# Mutating a nanobody against a Comamonadaceae cupin

A loop proline stood out in this site on a cupin domain-containing protein from Comamonadaceae: the starting nanobody rested leucines against it and hydrogen-bonded to its backbone.

Target sequence: METLPTFDEFRTQALARGADEVLERVWAPGTVLELHTHPFDADALVVQGEMWLGEDGRERRLLAGDTFQLPAGKPHTERYGAEGATYWVARRNV

Starting nanobody: QVQLQESGGGLVQPGGSLRLSCAASGSILNINLMGWYRQDPGKGRELVALIRSNGKTQYAGSVKGRFTISRDNAKNTVYLEMSSLKPEDTAVYYCNAEKLIAPYQVAEFWGQGTQVTVSS

Modelled complex:
Amino acid sequence: METLPTFDEFRTQALARGADEVLERVWAPGTVLELHTHPFDADALVVQGEMWLGEDGRERRLLAGDTFQLPAGKPHTERYGAEGATYWVARRNV
Amino acid sequence: QVQLQESGGGLVQPGGSLRLSCAASGSILNINLMGWYRQDPGKGRELVALIRSNGKTQYAGSVKGRFTISRDNAKNTVYLEMSSLKPEDTAVYYCNAEKLIAPYQVAEFWGQGTQVTVSS
Repeated sequence: METLPTFDEFRTQALARGADEVLERVWAPGTVLELHTHPFDADALVVQGEMWLGEDGRERRLLAGDTFQLPAGKPHTERYGAEGATYWVARRNV
Repeated sequence: QVQLQESGGGLVQPGGSLRLSCAASGSILNINLMGWYRQDPGKGRELVALIRSNGKTQYAGSVKGRFTISRDNAKNTVYLEMSSLKPEDTAVYYCNAEKLIAPYQVAEFWGQGTQVTVSS
């Protein structure tokens, strides 16, 4: 099993690749985010829990160790499992 | 908890102008990112314009040169000046704020929306 980085390791690597900010997002059980966009590129690593990311009319399940990328302006949905989820995200302003 | 209230929407003819306002219930000095998003029926909310606490702005390509975002810290208000309005600008416009609540954590706040309709 691949060992997850620490937040500091994730942040250091993301900043070295040009991220403008790096955040931890903690999402409550059962949270649903309807279709929306963000003004930045997002590169995220799920570190705890379970979520579903919806893009292009399809959903995919993400667990600890899984990553996702969303370019600025990409429409997407998010829904969070019965125990919520935490991901770390590197954002790059465009 | 920050509450946001939009105003200034309405019906306008193509080529017209509107000014949207987003008033915050508290100081915006500690809010590092505020902006405007819009939503067409059946679609998600998309960026229109944003302004950071350092004054840096960003615009969607479709509105560059026509819209201007600004903030008035004394009034805890963010404005969107819209000119040369087109029918495709018709949408509900939402104010959004993102507040840094810890070194790496943010809280996000949305207004209830104001309708802009551009039609003959």

All structures and binding outcomes here were computed, and none was checked by experiment. Numbering runs sequentially along each chain, with no antibody scheme. Residues belong to the binder unless assigned to the target, and each mutant was built on, and compared with, the best design so far.

## 1. Glu98→Arg/Val106→Arg

In CDR3, Glu98 formed a salt bridge with target Arg91 near target Glu21, while Val106 lay against target Leu23 and Arg25. Once both arginines were in, predicted affinity was far lower. No reliable pose emerged. Repulsion from the target's arginines is plausible, though neither mutation was isolated.

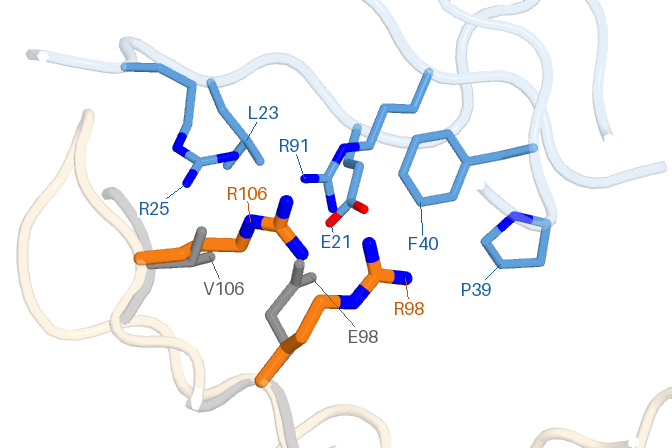
Glu98→Arg/Val106→Arg overlaid on the earlier pose, with old side chains gray, new ones orange, and target residues, including Glu21, Leu23, Arg25 and Arg91, blue. Here and below, any dashes link polar atoms that lie close in one sampled model; the text follows the consensus of the predictions, so the two can differ.

## 2. Gln58→Lys/Gln105→Arg

Gln58 in CDR2 hydrogen-bonded to the backbone of target Pro39, and Gln105 in CDR3 grazed target Glu24. The model said the pair strengthened the interface, so both were carried forward.

Lys58 kept that bond, leaned on the proline and also bonded to the backbone of target Asn93. Arg105 formed a salt bridge with target Glu24 and lay against target Val26. Either long, positive side chain may have helped by combining polar contacts with packing.

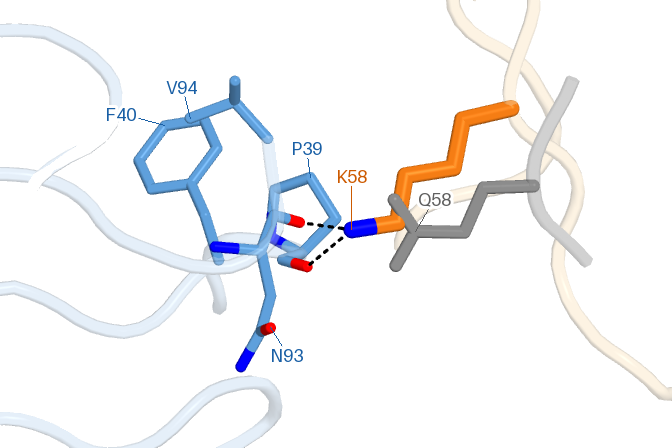
Gln58→Lys beside target Pro39, Phe40, Asn93 and Val94.

## 3. Lys56→Tyr

Lys56 in CDR2 rested on target Val94 and hydrogen-bonded to its backbone. Let's talk about tyrosine here: it hurt predicted binding. Tyr56 found no lasting contact, Arg52 lost its packing against target Val94, and Val106 lost its backbone bond to target Glu24. Flexible lysine probably reached the end of the target chain more easily than a ring could.

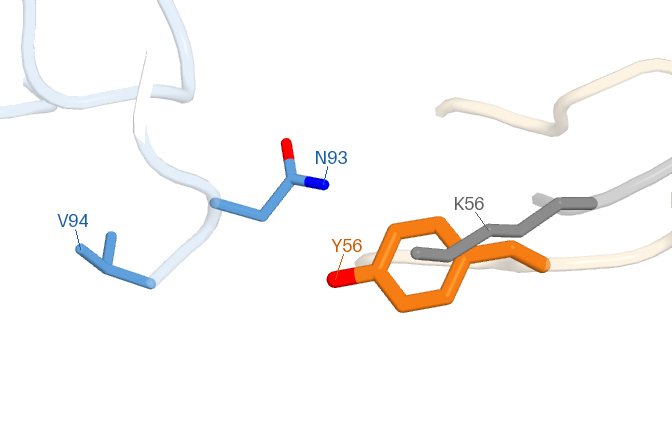
Lys56→Tyr beside target Asn93 and Val94.

## 4. Tyr104→Ala/Arg105→Phe

Tyr104 in CDR3 sat against the target's helical Phe7 and Arg11 and paired backbones with target Glu24, the salt-bridge partner of Arg105. As for this double mutation, the binder ended up binding far worse in the model, with no dependable pose. Losing the tyrosine ring, the neighboring charge or both could explain it.

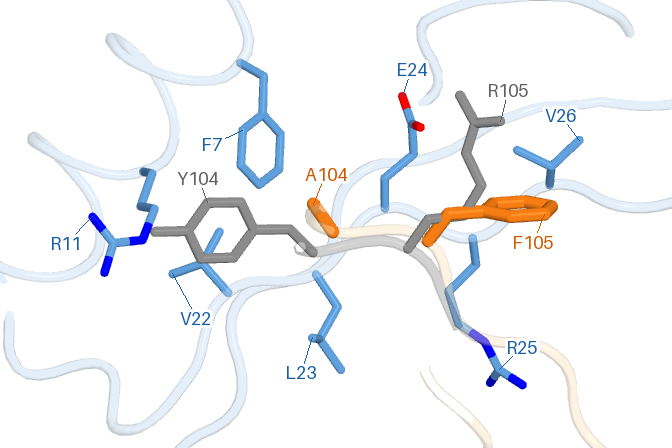
Tyr104→Ala/Arg105→Phe overlaid on the earlier pose, near target Phe7, Arg11, Glu24 and Val26.

## 5. Arg105→Leu

Arg105 engaged target Glu24 and Val26. Once leucine alone replaced it, expected affinity was much lower, and the binder could not be placed with confidence. Leucine might suit the valine, but it offers a carboxylate nothing. Since the original glutamine had supported a pose without a salt bridge, polarity probably mattered as well as charge.

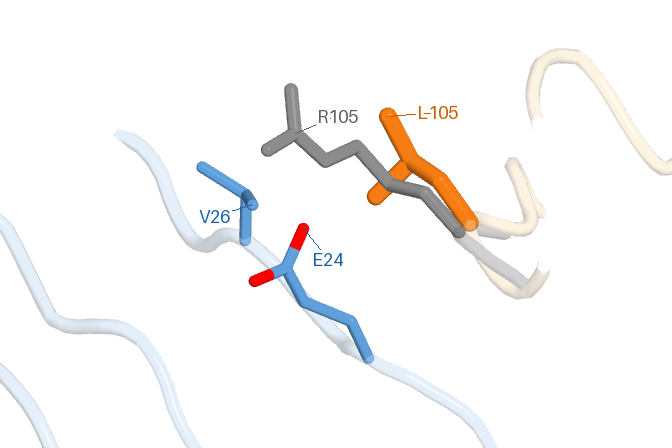
Arg105→Leu beside target Glu24 and Val26.

## 6. Glu108→Leu

Glu108 in CDR3 formed a salt bridge with target Arg25. The model said leucine greatly weakened the interface. No trustworthy pose remained, suggesting that this charge pair helped hold CDR3 against the target strand.

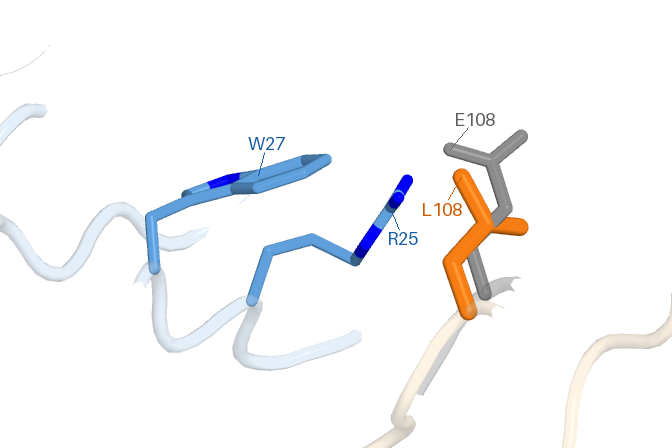
Glu108→Leu beside target Arg25 and Trp27.

## 7. Glu108→Trp

Consider tryptophan in place of the same glutamate, the partner of target Arg25. It hurt predicted binding, though less than leucine had. Trp108 lay against that arginine, and Leu47 gained a backbone hydrogen bond to target Thr37. A broad aromatic face can interact favorably with arginine, which may have partly replaced the salt bridge.

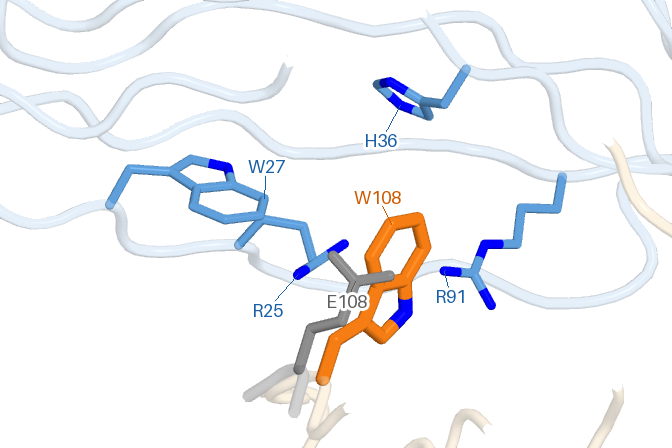
Glu108→Trp beside target Arg25, Trp27, His36 and Arg91.

## 8. Val106→Phe

Val106 nestled against target Leu23 and Arg25 and paired backbones with target Glu24. As for phenylalanine, the binder ended up with far worse modelled binding and no convincing pose. The ring was probably too bulky for a spot where the backbones met.

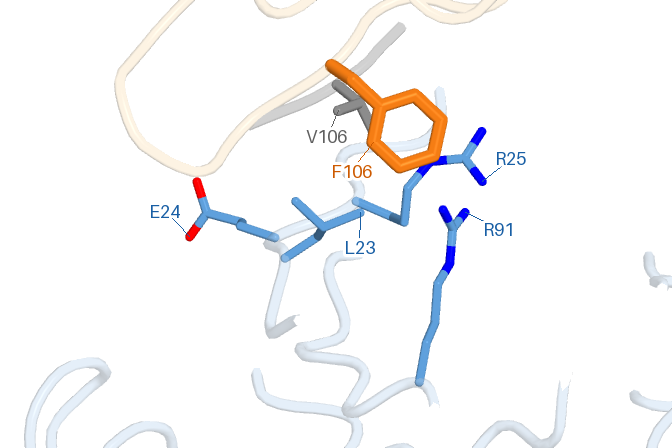
Val106→Phe beside target Leu23, Glu24, Arg25 and Arg91.

## 9. Leu50→Phe/Arg52→Glu

In CDR2, Leu50 rested on target Pro39. Arg52 paired with target Glu21, touched target Val94 and sat near the like charge of target Arg91. Once both mutations were in, computed affinity was lower.

Both new residues kept the packing contacts, and Gln39 gained a hydrogen bond to target Glu34, but the salt bridge vanished. Placing an acid near target Glu21 may have been the cost, although Phe50 could have contributed.

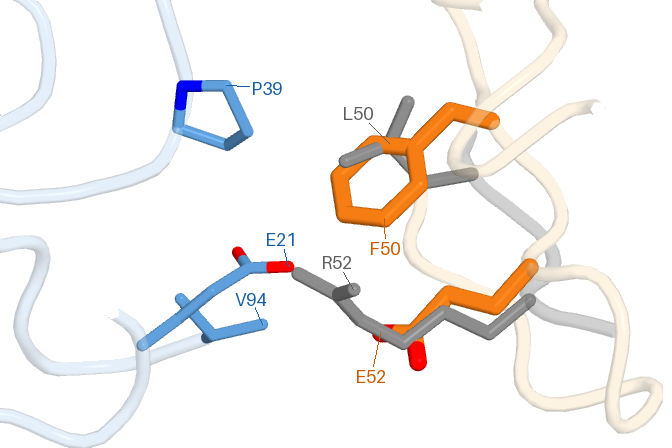
Leu50→Phe/Arg52→Glu beside target Glu21, Pro39 and Val94.

## 10. Leu33→Phe

Leu33 in CDR1 had no consistent target contact. The model said phenylalanine strengthened the interface, and it joined Lys58 and Arg105 in the best design so far. Phe33 met target Phe40, while neighboring Asn32 gained a hydrogen bond to target Glu21. The ring apparently spanned a gap that leucine could not.

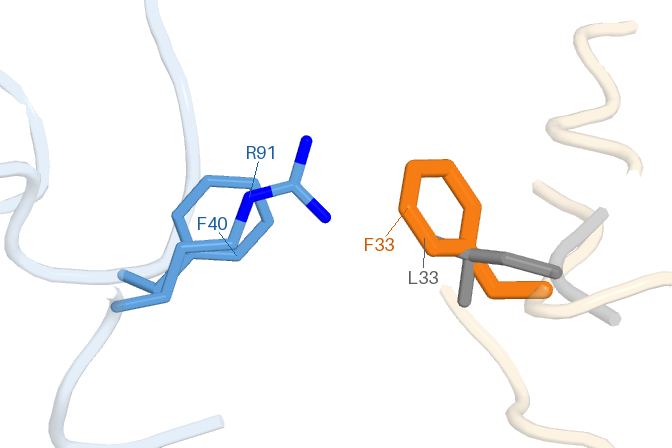
Leu33→Phe beside target Phe40 and Arg91.

## 11. Tyr104→Phe/Arg105→Thr

Tyr104 leaned on target Phe7 and Arg11, while Arg105 engaged target Glu24 and Val26. Let's talk about replacing both: it badly hurt predicted binding.

The pose shifted, leaving Phe104 just brushing target Arg11, Thr105 without a stable contact and Asn32 without its hydrogen bond. The missing tyrosine hydroxyl cannot be singled out, since replacing Arg105 alone had already been costly.

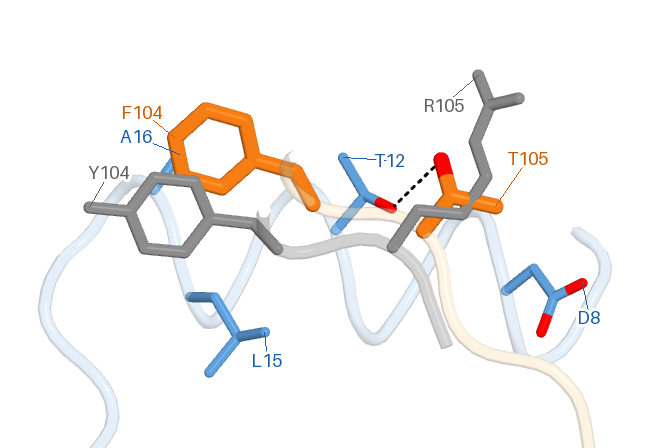
Tyr104→Phe/Arg105→Thr with the binders superposed, near target Asp8, Thr12, Leu15 and Ala16.

## 12. Arg105→Glu/Val106→Ile

Arg105 paired with target Glu24, and Val106 touched target Leu23 and Arg25. As for this mutant, it ended up binding worse in the prediction.

Ile106 preserved valine's contacts. Glu105 still reached target Val26 but faced the like charge of target Glu24, and Asn32 lost its bond. Repulsion seems the likelier cause. Still, the drop was smaller than with Leu105, hinting that this position preferred long, polar side chains.

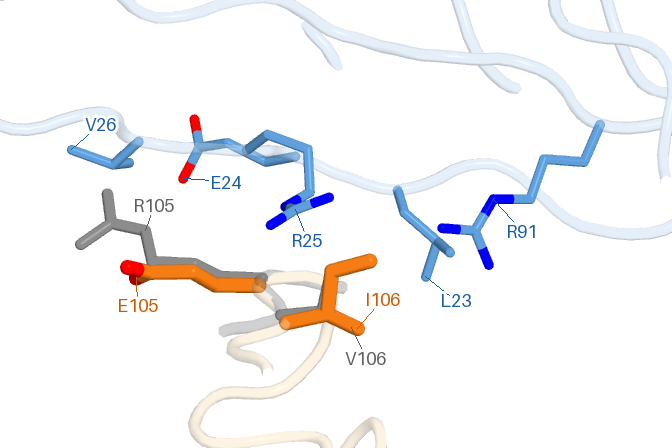
Arg105→Glu/Val106→Ile beside target Leu23, Glu24, Arg25 and Val26.

## 13. Arg52→Lys/Tyr104→Arg

Arg52 formed a salt bridge with target Glu21, and Tyr104 covered target Phe7 and Arg11. Once both were replaced, predicted affinity was far lower.

Lys52 lost the bridge, though it touched target Val94 and bonded to its backbone. Arg104 kept the backbone pairing and its contact with target Phe7, and gained a salt bridge to target Glu24, but left target Arg11. The new polar contacts apparently did not make up for those lost.

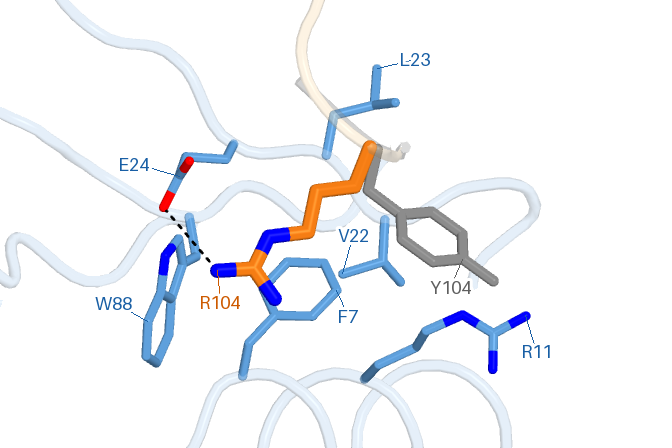
Tyr104→Arg beside target Phe7, Arg11 and Glu24.

## 14. Phe33→Ile/Tyr104→Met

Phe33 met target Phe40, and Tyr104 lay on the target helix. The model said these mutations severely weakened the interface, and it gave no reliable pose. Aliphatic chains may have been poor substitutes for flat rings, though their separate effects were unknown.

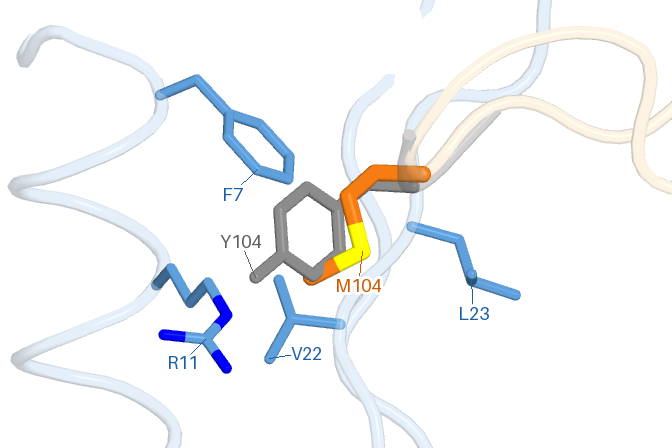
Tyr104→Met beside target Phe7, Arg11, Val22 and Leu23.

## 15. Leu50→Gly/Glu108→Pro

Leu50 now only skimmed target Pro39, while Glu108 still paired with target Arg25. What about glycine and proline here? They sharply hurt predicted binding, leaving the pose uncertain. Besides removing the salt bridge, they may have disturbed the binder's backbone, since glycine adds flexibility and proline restricts it.

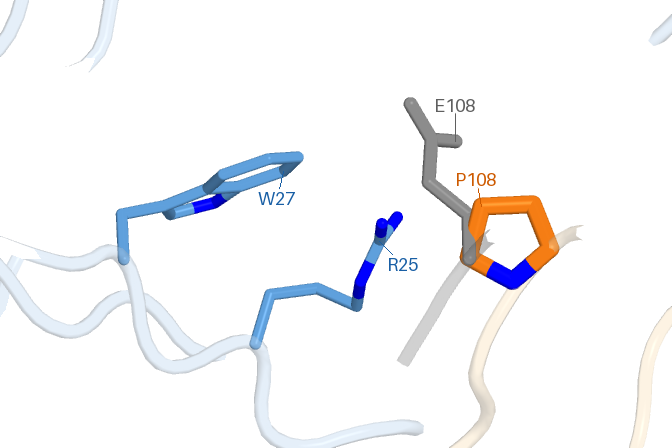
Glu108→Pro beside target Arg25 and Trp27.

## 16. Phe33→Trp/Tyr104→Arg

Phe33 contacted target Phe40, and Tyr104 contacted target Phe7 and Arg11. As for this pair, the binder ended up with worse computed binding.

Trp33 lost target Phe40 and merely grazed target Arg91. Arg104 again traded packing against target Arg11 for a salt bridge with target Glu24. Tryptophan may have been oversized, and arginine a poor neighbor for the helix's positive charge.

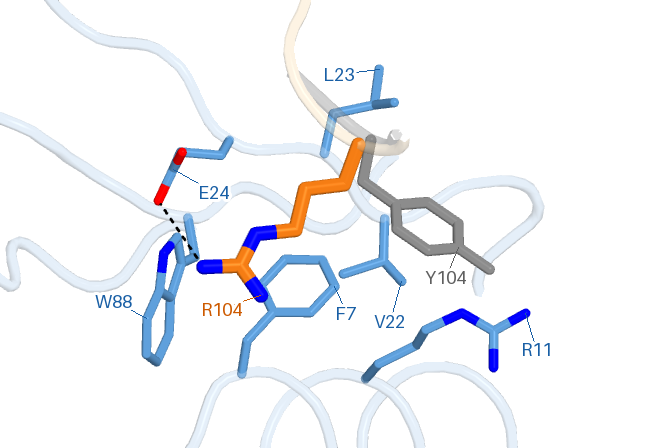
Tyr104→Arg among target Phe7, Arg11, Glu24 and Trp88.

## 17. Arg52→Phe/Lys99→Val

Arg52 engaged target Glu21 and Val94, while Lys99 in CDR3 had no persistent contact. Once both mutations were in, predicted affinity was higher, and both were kept.

Phe52 gave up the salt bridge and settled against target Phe40 and Val94. Elsewhere, Gln39 bonded to target Glu34, Val106 paired backbones with target Val26, and Glu108 reached target Trp27. Better hydrophobic packing is a plausible reason, but Val99, despite lacking a steady contact, could have helped by shaping CDR3.

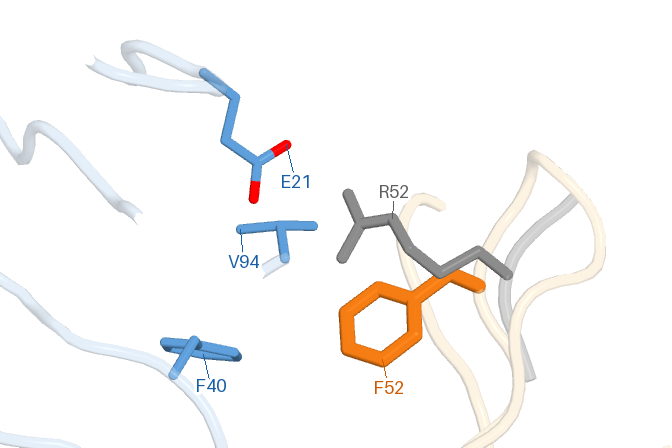
Arg52→Phe beside target Glu21, Phe40 and Val94.

## What this target wants from a binder

The overall best design carried Leu33→Phe/Arg52→Phe/Gln58→Lys/Lys99→Val/Gln105→Arg. It was predicted to bind far better than the start, with a confidently modelled interface.

Final sequence: QVQLQESGGGLVQPGGSLRLSCAASGSILNINFMGWYRQDPGKGRELVALIFSNGKTKYAGSVKGRFTISRDNAKNTVYLEMSSLKPEDTAVYYCNAEVLIAPYRVAEFWGQGTQVTVSS

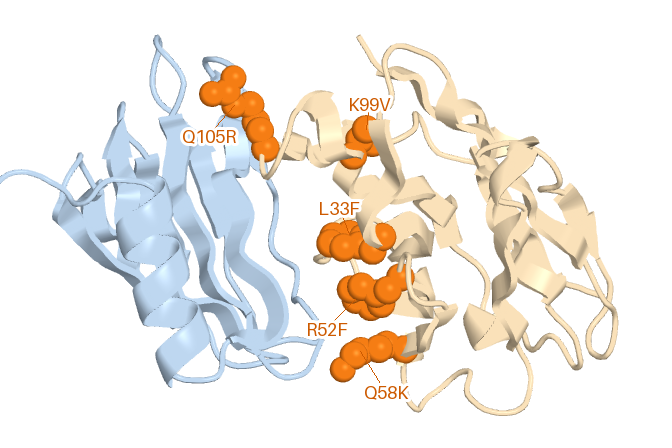
The whole final complex, with the target pale blue, the binder pale orange and side chains that differ from the start as orange spheres.

Along the target's Leu23–Trp27 strand, the predictions favor CDR3 backbone pairing flanked by complementary charges: Arg105 for target Glu24 and Glu108 for target Arg25, with compact Val106 between them. They also favor keeping Tyr104 against the target helix and Glu98 near target Arg25 and Arg91, although those two were changed only in double mutants.

Around target Pro39, Phe40 and Val94, they favor phenylalanine at binder positions 33 and 52, with Lys56 and Lys58 reaching the target backbone. Of these, only Phe33 and Lys56 were supported by single mutations.

The predictions argue against hydrophobic replacements at binder positions 105 and 108, a bulky ring at 56 or 106, and probably acids facing target Glu21 or Glu24.